Researcher: The target is a MarR family transcriptional regulator from an Acidobacteriota bacterium, possibly just one domain of it. The site is mostly helical, mixing hydrophobic and charged side chains, and the binder is a 93-residue minibinder.

The target sequence is: MTNNQSPVTNKEYKALAEFRYHIRKYLDFSDRTARTAGIEPRQYQLLLAIKALADTTEPTVGTLAEQLHIRHHSAVELVNRAEGHGLVKRARLGDNKSYVFVSLTKKGERMLERAVTERLKELRVAGPALVHALRQLIGDNYKLKGKRI

The starting binder is: NDEERDEILLLILLALIAEIEEEEDKEEKKRLMYMFEDIAFLSPKLQKLVNSFSKKNPGFVEARDSFFNDDDDFDEEEFDEFLDILADYLINN

Predicted structure:
């Protein structure tokens, strides 16, 4: 037990470096996507939320604020910005001005599909690498929530 | 298998919370938060837990939104305390 109090072993040093390397690699990917596609991360999250809700509920600014964990006025501003970029549009049911629904444009759908595909490719590499590094730091049979991980 | 996937993703989310709290550069802290959200989105279970936490902790929603909007009244210590509580919530649920 006393030997486990040593600050850093060579194995732990390498695991920390590996973990941080894969975080940085993912952040670099995220930066490249934002710069080349012109889509901000919050815009991506909005498009994804709209797509995810469309099958089970009609996405409103209110339900989007809940899904995104942001204040209602922030959701309004986010939707306004996305609409200005041609990524989403507002629609109303004919007679019902109380319900304004948000849907993806064709441009928004194309950009979301590309962004999801690229993120899944990156996460398929980054995910296992991060797990490998973390298990080296904390051990294979480490308990979390009173359960083995 | 979904259970093994969710356990793996939970471990990554907990480690990301630690990285987010450690990060002093607000722009880098935002980038790490976006990564957290991307990873949480891969698990319907973890997404439900974050949603449930947010509903139980409206102060977290306010702090997180203030952080992303660079509001003058953003309190980083309060935000980091909510992240600690979120980490505990994810562990115990």
């Amino acid at each position: 037990m006393t030997n486990n109090q040593s600050p850093v072993t060579n194995k732990e040093y390498k695991a920390l470096a590996e973990f941080r390397y894969h975080i940085r690699k993912y952040l670099d990917f995220s930066d490249r996507t934002a710069r080349t596609a012109g889509i901000e991360p919050r815009q991506y999250q909005l498009l994804l939320a709209i797509k995810a809700l469309a099958d089970t509920t009609e996405p409103t600014v209110g339900t989007l604020a809940e899904q995104l964990h942001i204040r209602h006025h922030s959701a309004v501003e986010l939707v306004n910005r996305a609409e200005g970029h041609g990524l989403v549009k507002r629609a109303r049911l004919g007679d019902n001005k109380s319900y304004v629904f948000v849907s993806l444009t064709k441009k928004g759908e194309r950009m979301l599909e590309r962004a999801v595909t690229e993120r899944l490719k990156e996460l398929r590499v980054a995910g296992p690498a991060l797990v490998h590094a973390l298990r080296q730091l904390i051990g294979d049979n480490y308990k979390l929530k009173g359960k083995r991980i | 298998n979904d259970e093994e996937r969710d356990e793996i993703l939970l471990l990554i989310l907990l480690a990301l919370i630690a990285e987010i709290e450690e990060e002093e550069d607000k722009e880098e802290k935002k980038r790490l938060m976006y990564m957290f959200e991307d990873i949480a989105f891969l698990s319907p279970k973890l997404q439900k837990l974050v949603n449930s936490f947010s509903k139980k902790n409206p102060g977290f929603v306010e702090a997180r939104d203030s952080f992303f909007n660079d509001d003058d009244d953003f309190d980083e210590e309060e935000f980091d305390e909510f992240l600690d509580i979120l980490a505990d919530y994810l562990i115990n649920n």

How do they fit together?

Modeller: All the structures and effects here come from computation, not from experimental measurement. Binder helix 1 lies along a hydrophobic surface that includes target F19, L130 and L134. Helix 2 covers target I23, Y26 and L27, while helices 3 and 4 meet the target loop from H69 to R71.

Researcher: What does A15E do in binder helix 1?

Modeller: Predicted affinity is essentially unchanged, so the starting design remains the baseline. Glutamate rests against target F19 and L134 as alanine does, perhaps through its nonpolar stem. Elsewhere, binder F68 gains contact with target R42.

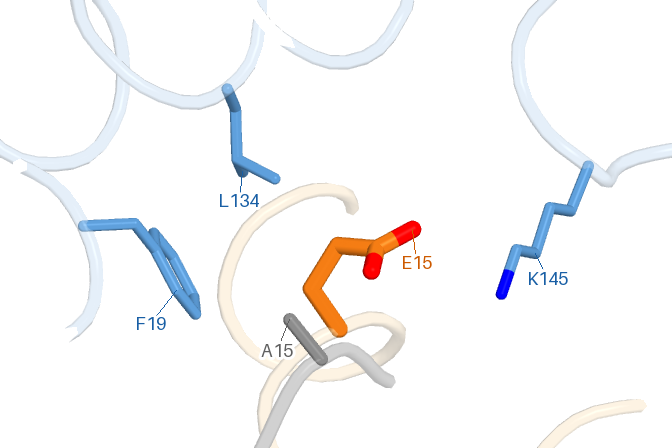
A15E beside target F19, L134 and K145, with the old side chain gray, the new one orange and target residues blue. Each close-up shows one of several predicted models, with close polar atoms joined by dashes; the discussion ignores those that don't recur across predictions.

Researcher: And K45E, in helix 3?

Modeller: The variant is predicted to bind about as tightly, and is not kept. Neither side chain touches the target consistently, which may be why reversing the charge matters little.

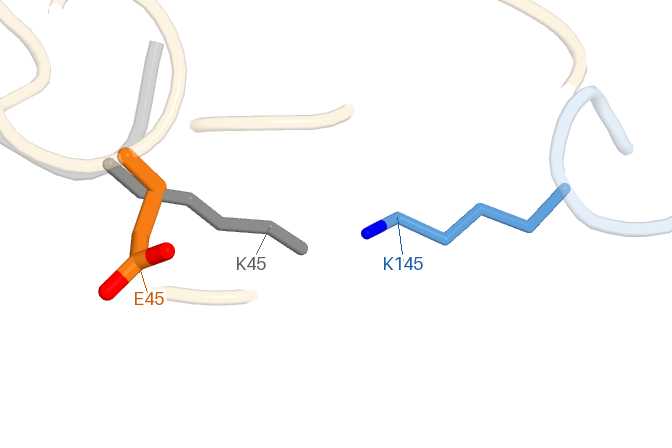
K45E with target K145.

Researcher: What about E37S, in helix 2?

Modeller: Predicted affinity holds level, and the baseline stays. Glutamate and serine both only graze target Q45. Binder S54 loses its hydrogen bond to target H69 at no evident cost.

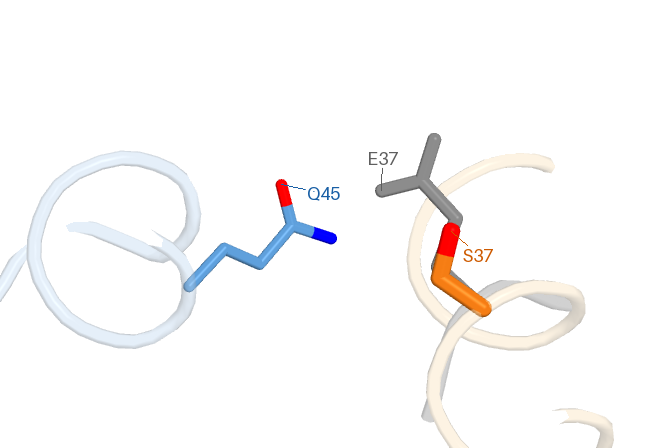
E37S with target Q45.

Researcher: Suppose F41L in helix 2 comes with S66H in helix 4.

Modeller: Predicted affinity falls, so both are dropped. Leucine keeps the phenylalanine's contact with target L48, and position 66 still just brushes target R71. However, binder D65 loses its contact with target I70 and its hydrogen bond to the R71 backbone, and binder D71 loses its salt bridge to that arginine. A looser hold on this loop could explain the fall, with either substitution responsible.

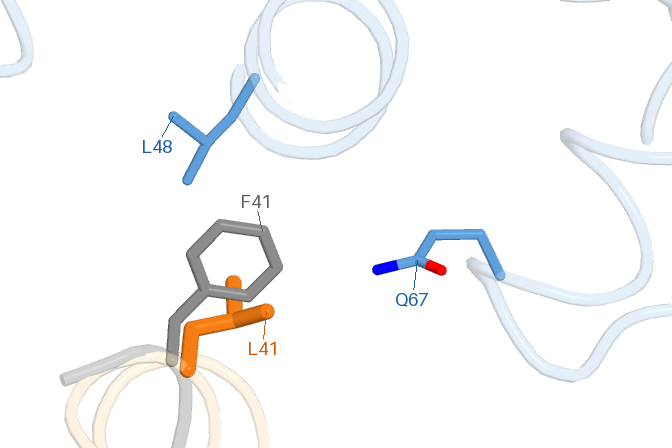
F41L with target L48 and Q67.

Researcher: How does S54A, in helix 3, fare?

Modeller: It is predicted to bind more tightly and becomes the baseline. Alanine gives up the serine's hydrogen bond to target H69 but still sits against that histidine. The contacts alone don't explain the gain; alanine's greater preference for a helix may contribute.

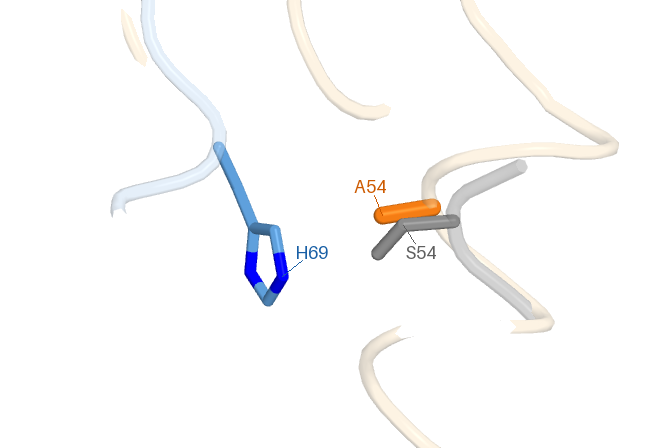
S54A with target H69.

Researcher: What happens with L32V and M35V, both in helix 2?

Modeller: Predicted affinity falls sharply, and the pair is discarded. In the baseline, binder L32 leans on target L27, and binder M35 spans target I23, Y26 and L27. The variant cannot be placed reliably on the target. Short, beta-branched valines may underfill this patch or weaken the helix, though this pair cannot separate their effects.

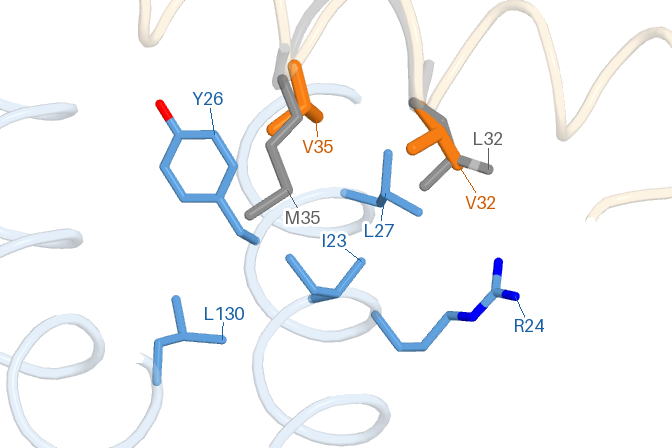
M35V and L32V with target I23, R24, Y26, L27 and L130.

Researcher: And M35I by itself?

Modeller: This variant is predicted to bind far more weakly, so methionine stays. Again there is no trustworthy bound arrangement. Isoleucine is hydrophobic and similar in size, which suggests that methionine's flexible, unbranched shape is what suits target I23, Y26 and L27.

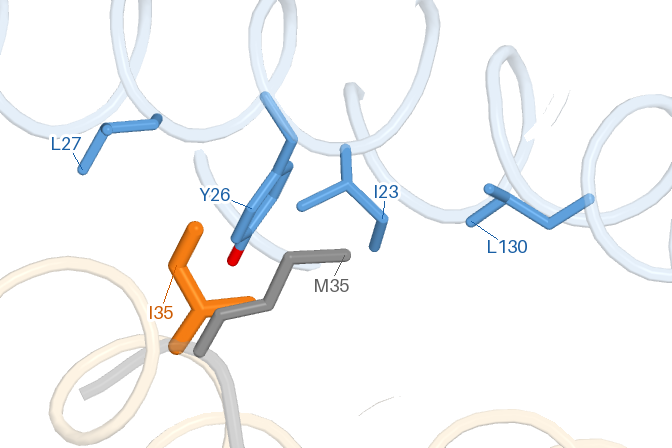
M35I with target I23, Y26, L27 and L130.

Researcher: What of E19D in helix 1 with D38P in helix 2?

Modeller: There is a large fall in predicted affinity, and neither is kept. The shorter D19 retains the salt bridge to target R20 and adds one to R24, but no longer lies against R20. Binder D38 hydrogen-bonds to target Y26 and pairs with R119; proline does neither, touching target Y44 instead. The binder shifts, separating its L11, L16 and Y34 from target I138, I23 and Q45, respectively. Proline may distort the helix as well as remove polar bonds, but its effect is not isolated.

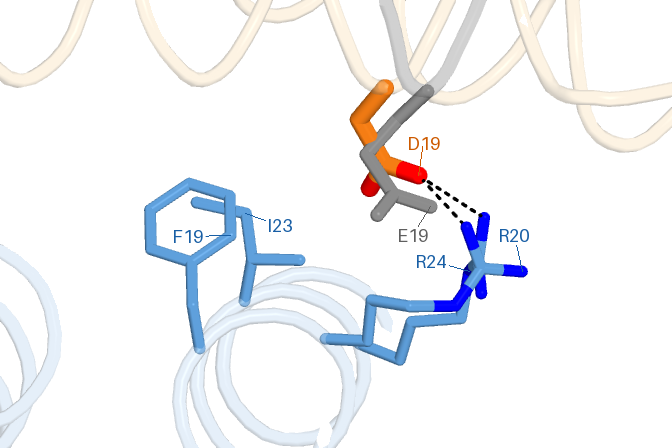
E19D with target F19, R20, I23 and R24.

Researcher: What does R31E do in helix 2?

Modeller: Predicted affinity falls steeply, leaving the baseline in place. The binder's arginine lies across target L27 and forms a salt bridge with target D31. Glutamate would plausibly repel that aspartate, although the variant's placement is too uncertain to show it.

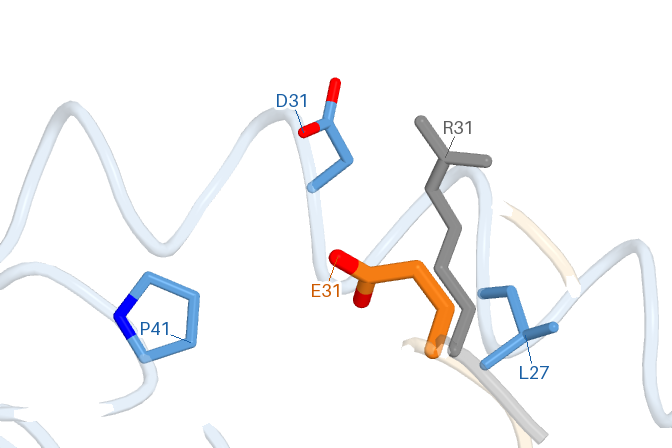
R31E with target L27, D31 and P41.

Researcher: And L42N, farther along that helix?

Modeller: It is predicted to bind much more weakly and is set aside. Both leucine and asparagine make only glancing contact with target L123, so the contacts don't account for this. A polar amide may be costly in hydrophobic surroundings, or may unsettle the binder's fold.

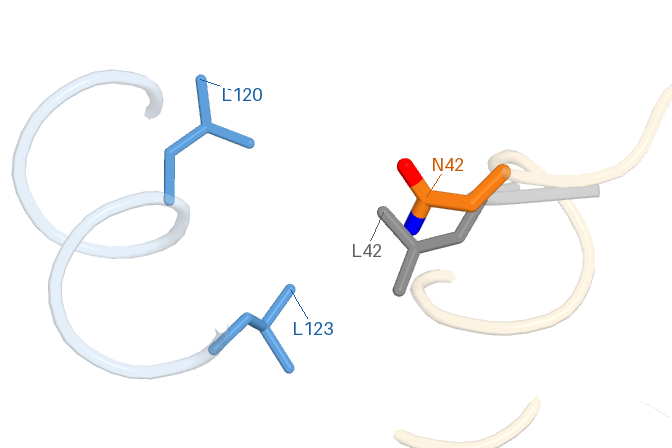
L42N with target L120 and L123.

Researcher: How about E22Q in helix 1 plus Y34T in helix 2?

Modeller: Predicted affinity falls a long way, and the baseline stands. Neutral glutamine loses the salt bridge to target R20. The tyrosine covers target P41, R42 and Q45, whereas the smaller threonine scarcely reaches P41 and Q45. Binder R64 also loses its hydrogen bonds to the target backbone at L68 and H69, as binder D65 does at R71. The ring may help seat this side of the binder, but either substitution could contribute.

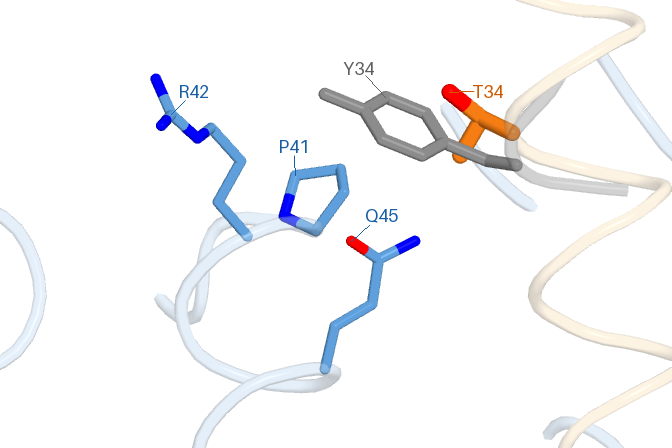
Y34T with target P41, R42 and Q45.

Researcher: What follows from E7H in helix 1 and I91M in helix 5?

Modeller: The variant is predicted to bind more weakly and is not adopted. Histidine reaches target L144, where glutamate has no lasting contact, and position 91 still only skims target L144 and K145. Binder E28 gains contact with target R24, and binder R31 bonds to target D28 and the L27 backbone, while binder I12 loses target L134. These mostly added contacts offer no clear explanation.

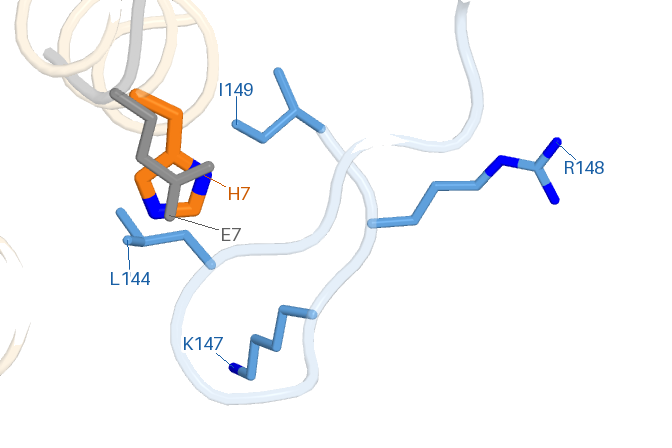
E7H with target L144, K147, R148 and I149.

Researcher: And L11Y in helix 1 with F41M in helix 2?

Modeller: Predicted affinity hardly moves, so the baseline is retained. Tyrosine keeps the leucine's contacts with target I138 and Y142 and adds L134, while methionine takes over the contact with target L48. Both positions seem to accept these bulky replacements, at least together.

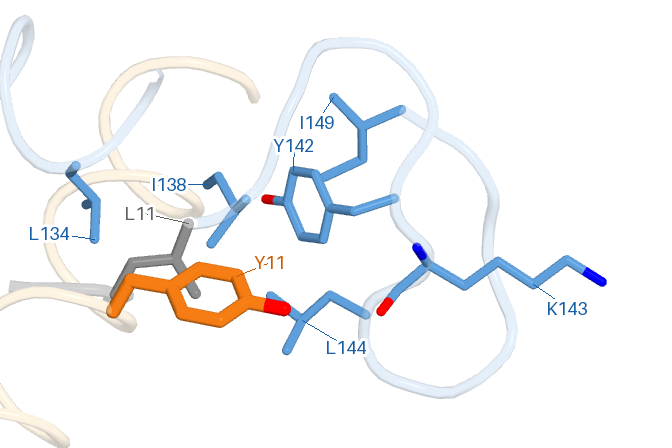
L11Y with target L134, I138, Y142 and L144.

Researcher: What about L11I paired with E37K in helix 2?

Modeller: Predicted affinity falls heavily, and both are rejected. In the current baseline, binder L11 touches target I138 and Y142, and binder E37 hydrogen-bonds to target Q45. The variant has no dependable modelled position, so its contacts are unknown. Either the altered branching or the reversed charge could be responsible.

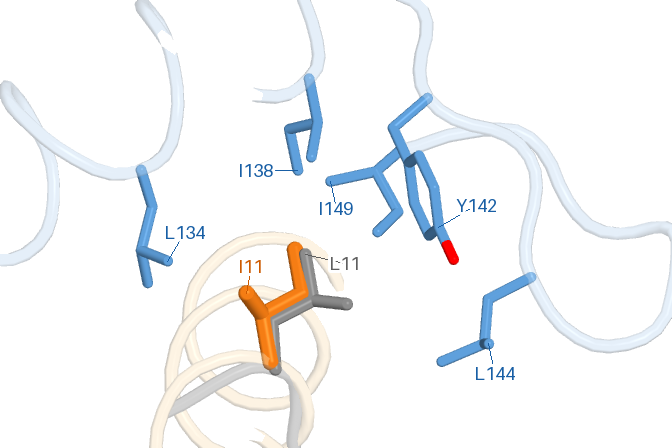
L11I, with the variant laid onto the baseline's pose, near target L134, I138 and Y142.

Researcher: And if L11A accompanies E37K?

Modeller: That too is predicted to bind far more weakly and is dropped, with no reliable placement. Alanine would probably fall short of target I138 and Y142. The shared lysine is also a suspect, since this site is rich in arginines and serine is tolerated at binder position 37, but E37K never appears alone.

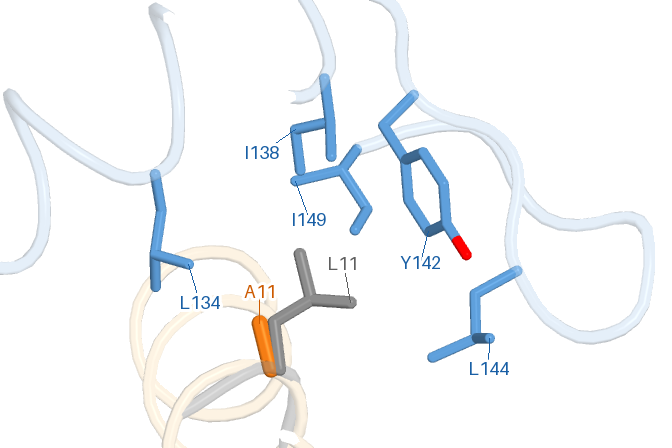
L11A, with the variant overlaid on the baseline's pose, near target L134, I138 and Y142.

Researcher: What do E24D, in the loop after helix 1, and F60Y, in helix 4, do?

Modeller: Predicted affinity rises, and both enter the baseline. Neither position makes sustained contact with the target before or after, though binder I12 gains contact with target L130. The effect may be indirect, through the binder's own shape, and cannot be assigned to either substitution.

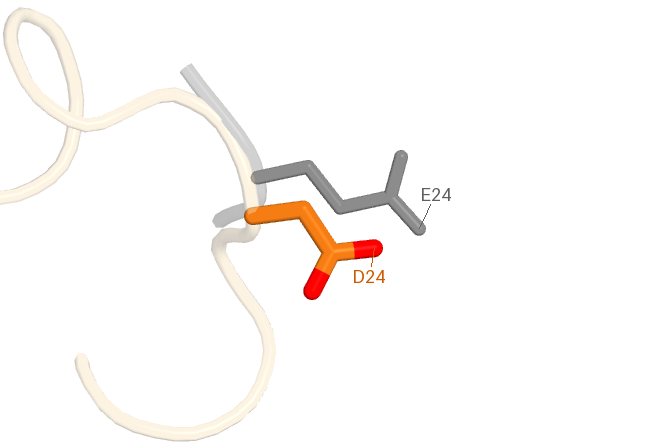
E24D, with no target residue near enough to draw.

Researcher: How does M35F fare in helix 2?

Modeller: It is predicted to bind more weakly, so methionine remains. Phenylalanine keeps target Y26 and L27 but trades I23 for L130, while binder L11 gains target L144. As with valine and isoleucine, a less flexible side chain seems to fit this patch less well.

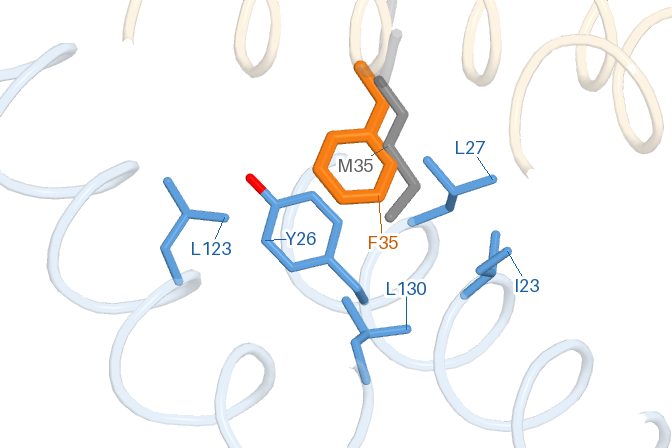
M35F with target I23, Y26, L27, L123 and L130.

Researcher: What about I8D in helix 1 with D84E in helix 5?

Modeller: The variant is predicted to bind more tightly and becomes the baseline. Aspartate preserves the isoleucine's contact with target V131 and adds a salt bridge to target R135. Position 84 has no regular target partner either way. Binder L11 gains target L134, and binder I12 gains target G127 and V131; meanwhile binder E19 leaves target I23, and binder E22 loses its salt bridge to target R20. The new charge pair may draw this end of helix 1 closer, though D84E could share the credit.

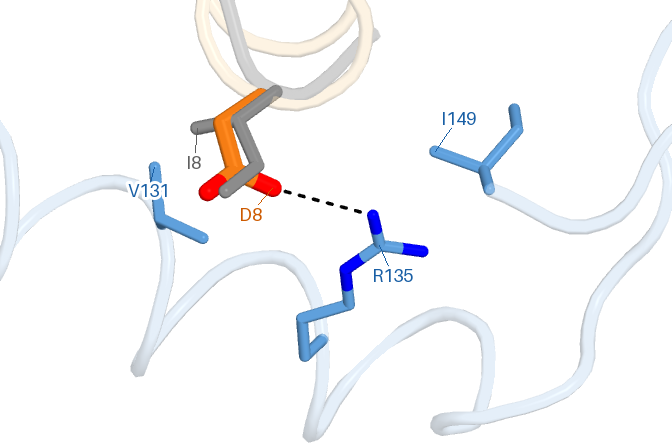
I8D with target V131, R135 and I149.

Researcher: Which design is best overall?

Modeller: The one carrying I8D, E24D, S54A, F60Y and D84E. It is predicted to bind far more tightly than the start, and its interface is modelled with confidence.

Its sequence is: NDEERDEDLLLILLALIAEIEEEDDKEEKKRLMYMFEDIAFLSPKLQKLVNSFAKKNPGYVEARDSFFNDDDDFDEEEFDEFLEILADYLINN

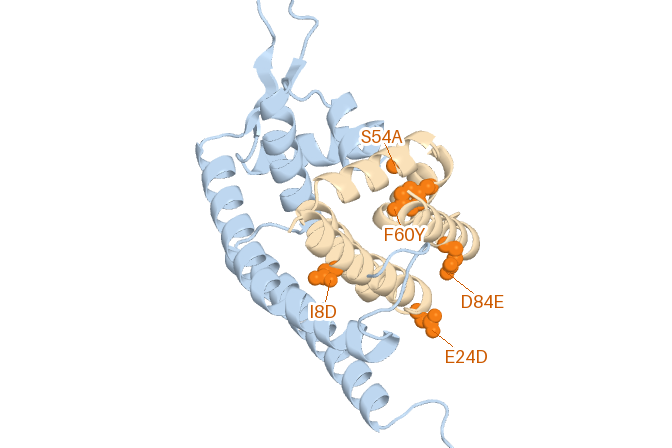
The whole final complex, with the target pale blue, the binder pale orange and side chains that differ from the start as orange spheres.

Researcher: So what does this target want from a binder?

Modeller: The clearest evidence, from single substitutions, concerns binder helix 2. The predictions favor flexible methionine at 35 against target I23, Y26 and L27, arginine at 31 opposite target D31, and leucine at 42 near target L123. Paired substitutions suggest, less firmly, keeping tyrosine at 34 over target P41 and R42, and aspartate at 38 for target Y26 and R119.

On helix 1, they favor sizeable hydrophobic side chains at 11 and 12 against the target helix running through L130 and I138, flanked by acids at 8 and 19 for target R135 and R20. At the target's H69 to R71 loop, they favor alanine at binder position 54, with binder R64 and D65 bonding to the target backbone. Binder D24, Y60 and E84 belong to favored pairs without steadily touching the target.

The predictions argue against branched or aromatic replacements at binder position 35, an acid at 31 and a polar amide at 42. Proline at 38, threonine at 34 and lysine at 37 are also best avoided, although each appears only alongside another substitution.